# Tuning a nanobody against a Cupriavidus OmpA family protein

The starting design was a 116-residue nanobody that sat with all three CDR loops against an OmpA family protein from Cupriavidus. Structures and changes in binding alike came from computational prediction, with nothing measured at the bench.

Target sequence: MACKPGEQFNARFSTEADQLAGAEAGRLGAWVAELQRSYPKRDLFILVSYVKERGASEAIAERRADWIKDFLVSMGEEPKTIVYGGATVRLNPTGRDYSGATDSSVAIEFGPGCPNRCCGALRE

Starting nanobody: QLQLVESGGGLVQAGGSMRLSCAASGSISNYVMGWHRQAPGKQRELVAAIIGDYTDYDDSVKGRFTISRDNTKNTVYLQMNSLKVEDTAVYYCARLNIVRRGPEYWGQGTQVTVSS

The predicted pose of the binder on its target:
Amino acid sequence: MACKPGEQFNARFSTEADQLAGAEAGRLGAWVAELQRSYPKRDLFILVSYVKERGASEAIAERRADWIKDFLVSMGEEPKTIVYGGATVRLNPTGRDYSGATDSSVAIEFGPGCPNRCCGALRE
Amino acid sequence: QLQLVESGGGLVQAGGSMRLSCAASGSISNYVMGWHRQAPGKQRELVAAIIGDYTDYDDSVKGRFTISRDNTKNTVYLQMNSLKVEDTAVYYCARLNIVRRGPEYWGQGTQVTVSS
């Protein structure tokens, strides 16, 4: 069985917010619904928070990831498939990295099934 | 603050088996967990990781070591079979940050000594 590339979504929070604004939550909901239509088995969501340096950045990073986890669960995803991968500081020059991540975002990495190579993120 | 406490280490003869345990002070079910080891004079190296239901192993231990966890007990295990003298090290349980490729939290470690 060939390992398929994962899919990624970047959820953008307002500065200092630990909940998504309605429009961004709607965009996430549409993405999750499309995954649910496209992938009957959804084994893994890895959440990575991007924060600006200073202050309580680590605490808000985890609260943002928790909000995303709760949102995914509310849409029917199993809690055990949702894994927090940690937080990091996103420094410019990332402006040329068109990943869509910002200094106040949570990246959601989706894996449809997780054979050996697709689940080797720690090795890569 | 998460606390991780390793246990189960000790002295074992080559070819033997040993099971390490790592008790966490809080839930581990939604986090990436792993075991590292540090042999004398060497750098700490990742031995095994568990991500959701998926596991990953260093080539030197593949087929001999098994990482597992019991989320209801907030405990991570490392079953080590067919032990070799070169497996002698201090073993550390860790919660991993996959972006920084390293531990966010790790315990005090437990010594494993494999004698010939």

Residues are numbered sequentially along each chain, not by an antibody scheme.

In CDR1, N30 hydrogen-bonded to the target backbone at P79 and I82 and paired its own backbone with target strand residue Y84. Binder Y31 lay against that tyrosine and hydrogen-bonded to target helix residue E62. In CDR2, I51 rested on target L44, Y54 engaged target D43 and C114, and D56 formed a salt bridge with target R123. In CDR3, I98 paired backbones with target G85 and nestled against target I46 and L122. Binder V99 covered target V48 and T88, while binder N97 and R100 hydrogen-bonded to the backbone of target A87.

Each design was made from and compared with the baseline, meaning the best design up to that point.

## 1. G52->A/Y54->R/G102->E

Together, these substitutions in CDR2 and CDR3 were predicted to be helpful. Binder R54 replaced the tyrosine's hydrogen bond to target D43 with a salt bridge, giving up the ring's packing but still bonding to the backbone of target C114. Binder E102 formed a salt bridge with the target's own R54, where glycine had made no lasting contact. Binder A52 only grazed the surface. Better charge pairing was a plausible cause, although no substitution was isolated. All three entered the baseline.

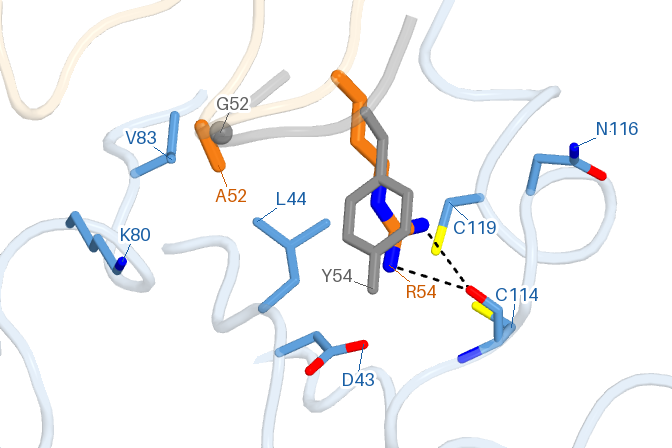
Y54->R and G52->A near target D43, L44, V83 and C114, with old side chains gray, new ones orange and target residues blue. The close-ups each come from a single predicted structure, whose polar contacts are dashed; the text follows the consensus of the predictions, so the two can differ.

## 2. V99->P

Proline at this CDR3 position was predicted to be helpful. It covered target V48 and T88 just as valine had, while binder I51 regained target L44 and binder D58 formed a salt bridge with target R123. The local contacts did not explain the gain, but proline restricts the backbone and may have held the loop in a suitable shape. P99 was carried forward.

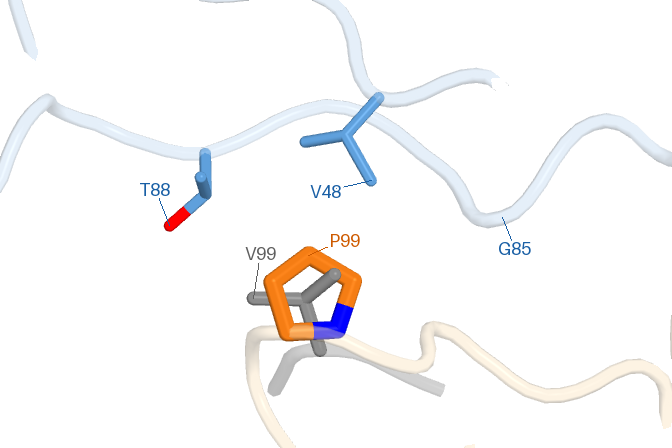
V99->P beside target V48, G85 and T88.

## 3. R54->A

This CDR2 substitution was predicted to be harmful. In the baseline, binder R54 formed a salt bridge with target D43 and a hydrogen bond to the backbone of target P112. Alanine could make neither and leaned on target P115 instead; binder D58 also lost target R123. A small nonpolar contact was apparently a poor exchange for a partner to the acidic D43. The arginine stayed.

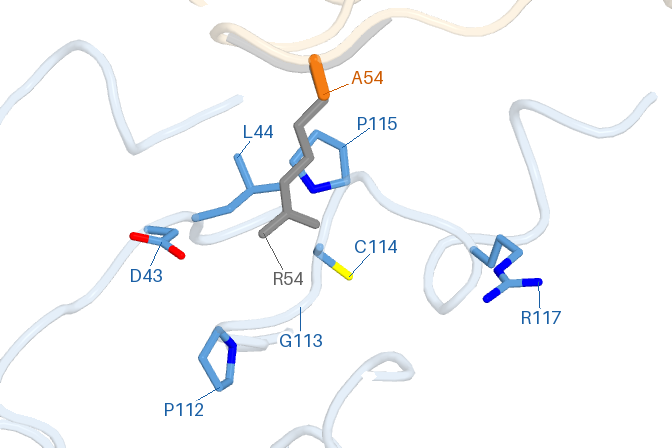
R54->A with target D43, P112 and P115.

## 4. V32->L/D58->N

The prediction for this CDR1 and CDR2 pair was strongly harmful, and it was dropped. Binder V32 had only brushed target V83 and Y84, and leucine added no firm contact. Neutral N58 gave up the salt bridge to target R123. Binder D53 gained one with target K80, but the hold on the target helix loosened: binder Y31 no longer pressed against E62, and binder R95 and R100 lost their salt bridges to target E62 and E58. Either the extra bulk or the missing charge could have shifted the nanobody.

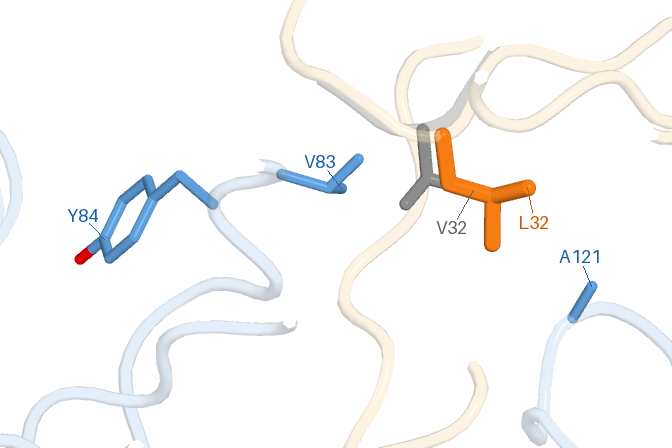
V32->L near target V83, Y84 and A121.

## 5. R54->Y/P99->I

Restoring tyrosine in CDR2 while placing isoleucine in CDR3 was predicted to be harmful. Binder Y54 settled against target C114 and P115 and hydrogen-bonded to the C114 backbone, but did not engage target D43. Binder I99 covered target V48 and T88 as proline had. The cost may have come from the lost salt bridge, a more flexible loop or both. Neither substitution was kept.

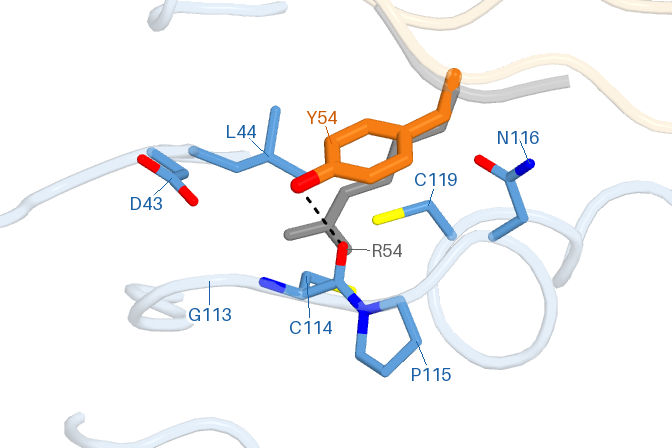
R54->Y among target D43, C114 and P115.

## 6. R54->Y/P99->V/R101->G

This combination was predicted to be very harmful, leaving the baseline unchanged. Binder Y54 again lay on target C114 and P115, now without a hydrogen bond, and binder V99 kept the proline's contacts. In CDR3, glycine removed the hydrogen bond from R101 to the backbone of target E124, and binder D58 parted from target R123. Removing a proline and adding a glycine may have slackened CDR3, compounding the loss of target D43.

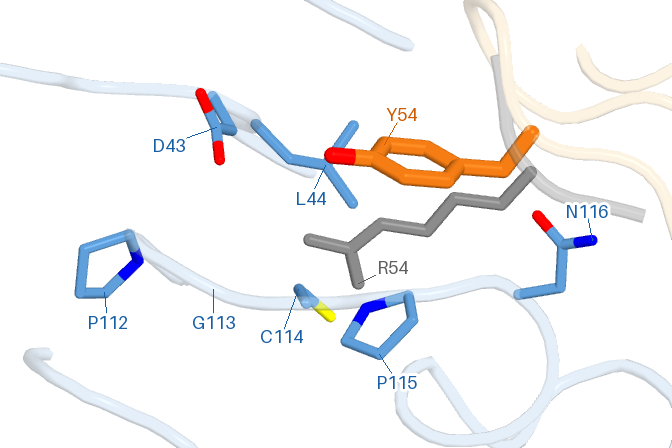
R54->Y with target D43, P112, C114 and P115.

## 7. N30->L/A52->G

A strongly harmful effect was predicted for these CDR1 and CDR2 substitutions, which were not retained. Binder L30 kept the backbone pairing with target Y84 and spread over target K69, I82, V83 and Y84. Lacking an amide, however, it lost the hydrogen bonds to the target backbone at P79 and I82. Binder G52 remained a marginal contact. Salt bridges to target R123 and E58 disappeared, as did binder Y31's packing on target E62, though a bridge to target K80 appeared. Added hydrophobic contact seemingly could not replace well-placed hydrogen bonds, but the glycine may have shared the blame.

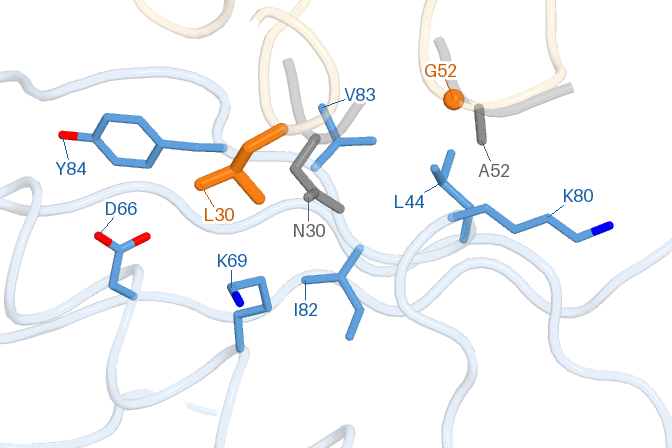
N30->L and A52->G near target K69, K80, I82, V83 and Y84.

## 8. Y31->E/R95->H

Changing these CDR1 and CDR3 residues was predicted to be severely harmful. Both had engaged target E62, binder Y31 by a hydrogen bond and packing, and binder R95 by a salt bridge. The variant could not be placed reliably, so its contacts were unknown. Putting a carboxylate near E62 while swapping arginine for a mostly neutral histidine probably turned attraction into repulsion. The baseline stood.

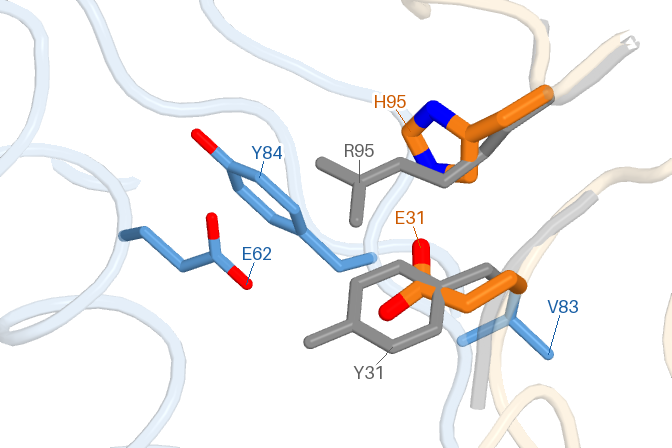
Y31->E and R95->H laid onto the earlier design's pose, with target E62, V83 and Y84.

## 9. N30->S/R54->G

These smaller residues in CDR1 and CDR2 were predicted to be harmful and were set aside. Binder S30 kept the pairing with target Y84 and hydrogen-bonded to target K69, but no longer reached the target backbone at P79 and I82. Binder G54 lost target D43 and P112, merely skimming target N116. Either loss could have accounted for the result.

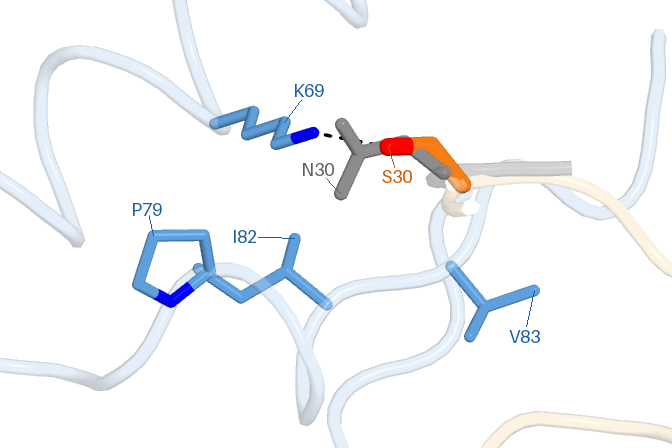
N30->S beside target K69, P79 and I82.

## 10. A52->G/D56->N/R101->G

These CDR2 and CDR3 substitutions came out as harmful in the prediction. Binder position 52 stayed in faint contact, N56 lost the aspartate's light touch on target L122 and R123, and G101 lost the hydrogen bond to the backbone of target E124. Farther away, salt bridges from binder D58 and R95 vanished along with Y31's packing on target E62, while binder R54 gained a bond to the backbone of target G111. The changes were too dispersed to assign to one substitution, and none was adopted.

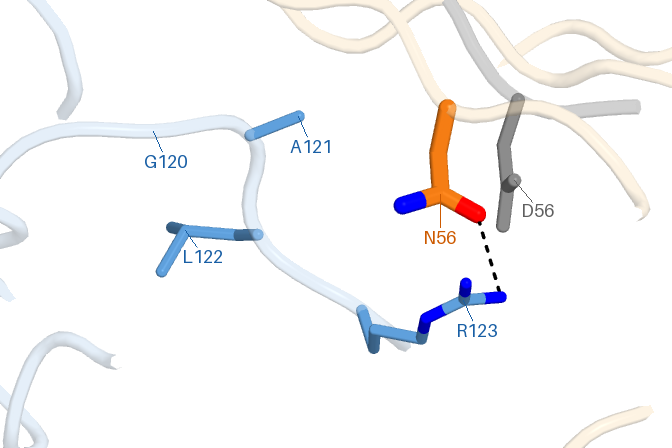
D56->N near target A121, L122 and R123.

## 11. A52->W

On its own, this CDR2 substitution was predicted to be highly harmful. Alanine had sat just within reach of target L44, K80 and V83, whereas the tryptophan design had no dependable placement. A lightly contacting residue need not have room to grow, and the indole was probably too large for the gap. A52 remained.

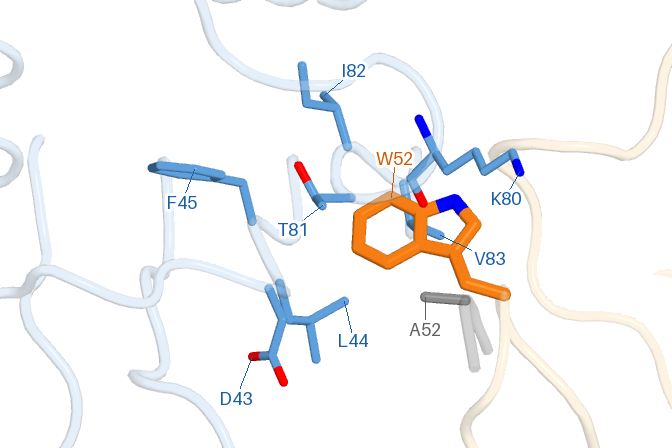
A52->W laid onto the earlier design's pose, with target L44, K80 and V83.

## 12. R54->Y/Y57->D/R101->K

This set was predicted to be harmless, with essentially no change, so the baseline was kept. Here binder Y54 hydrogen-bonded to target D43 and lay against it and target L44. Binder D57 lost a glancing contact with target R123, and binder K101 only brushed target E124. Unlike in designs 5 and 6, the tyrosine engaged D43, suggesting that a polar contact there mattered more than arginine itself, although the accompanying substitutions also differed.

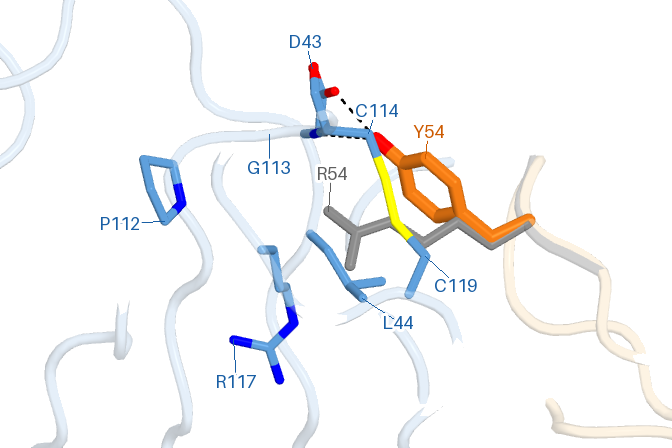
R54->Y with target D43, L44, P112 and C114.

## 13. V32->A/Y57->V

Shrinking these CDR1 and CDR2 side chains was predicted to be helpful, and both joined the baseline. Binder A32 grazed target V83 and Y84 as valine had, and binder V57 made no lasting contact. Binder P99 gained packing against target G85, while binder I51 left target L44 and binder R100 lost its salt bridge to target E58. These contacts did not clearly explain the gain; reduced bulk may have let the loops settle differently.

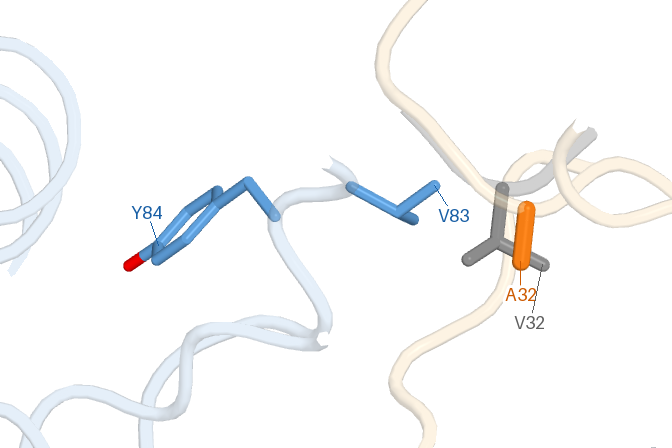
V32->A beside target V83 and Y84.

## 14. Y31->G/I51->W

Against the new baseline, this pair was predicted to be very harmful. In CDR1, Y31 had spanned target E62 and Y84, and in CDR2, I51 had fitted against target V83 and L122. No trustworthy pose emerged for the variant. Glycine removed both ring and hydroxyl, and tryptophan may have overfilled a hydrophobic patch. Both were discarded.

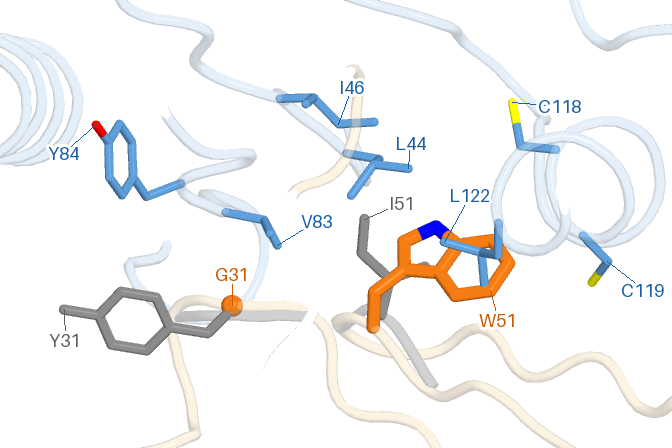
I51->W and Y31->G laid onto the earlier design's pose, with target L44, V83, Y84 and L122.

## 15. I51->T/A52->Y

These neighboring CDR2 substitutions were predicted to be severely harmful and went no further. The pose was again uncertain. Threonine would have offered less nonpolar surface to target V83 and L122, and tyrosine may have crowded binder position 52, as tryptophan seemed to in design 11.

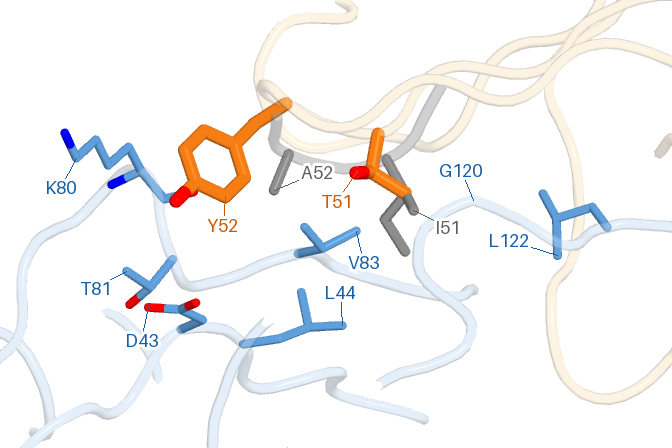
I51->T and A52->Y near target L44, K80, V83 and L122.

## 16. N30->V/A49->W

The predicted effect of this CDR1 and CDR2 pair was strongly harmful. Binder V30 preserved the backbone pairing with target Y84 but, like leucine and serine, lacked the hydrogen bonds to target P79 and I82. Binder W49 rested on target L122 as alanine had, gaining no new partner for its size. The missing amide was a plausible cause, though the tryptophan could not be excluded. The baseline held.

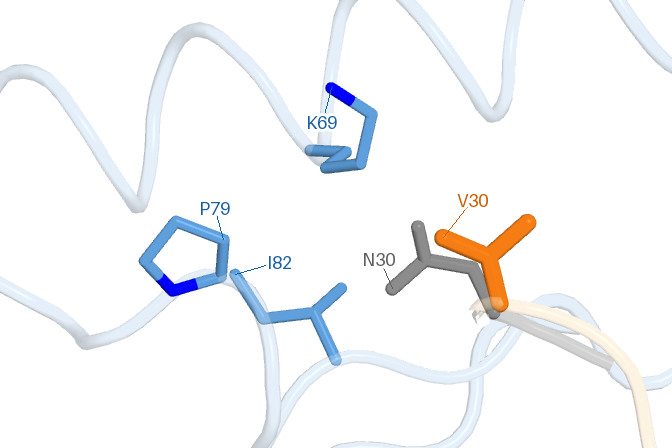
N30->V with target K69, P79 and I82.

## 17. I51->L/D56->S/R101->G

Taken together, these substitutions were predicted to be highly harmful and were not carried forward. Binder L51 kept target V83 but exchanged target L122 for L44 and I46. Binder position 56 had no stable contact before or after, and G101 lost only a fleeting touch on target E124. Such modest changes did not explain so large an effect, although altered branching in CDR2 or a looser CDR3 may have contributed.

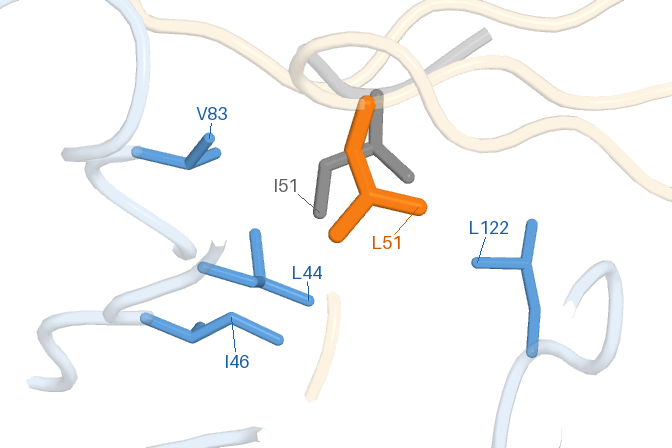
I51->L among target L44, I46, V83 and L122.

## The best design and what the target wants

Design 13 was the best overall, with predicted binding far better than the start. It carried V32->A/G52->A/Y54->R/Y57->V/V99->P/G102->E.

Final nanobody: QLQLVESGGGLVQAGGSMRLSCAASGSISNYAMGWHRQAPGKQRELVAAIIADRTDVDDSVKGRFTISRDNTKNTVYLQMNSLKVEDTAVYYCARLNIPRREPEYWGQGTQVTVSS

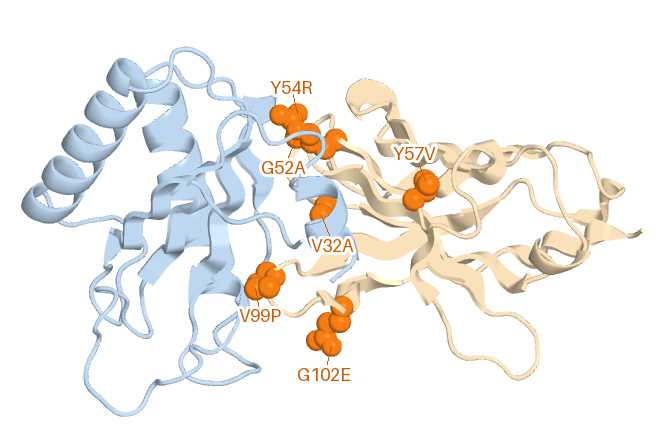
The whole final complex, with the target pale blue, the binder pale orange and side chains that differ from the start as orange spheres.

The predictions favored a binder that hydrogen-bonded to the target's backbone between P79 and A87, through binder N30, N97 and I98. Around these, they favored tyrosine at binder position 31 against target E62 and Y84, isoleucine at 51 against target V83 and L122, isoleucine at 98 against target I46, and proline at 99 over target V48, G85 and T88. Binder position 54 did best with a polar partner for target D43, most consistently arginine. The best design also had glutamate at 102 facing target R54 and alanines at 32, 49 and 52, although their individual benefits were not isolated.

The clearest things to avoid were a bulky residue at binder position 52 and loss of the contact with target D43. Designs that replaced binder N30, Y31 or I51, enlarged position 32 or 49, or put glycine at 101 also had weaker predicted binding, though each of those substitutions was only seen alongside others.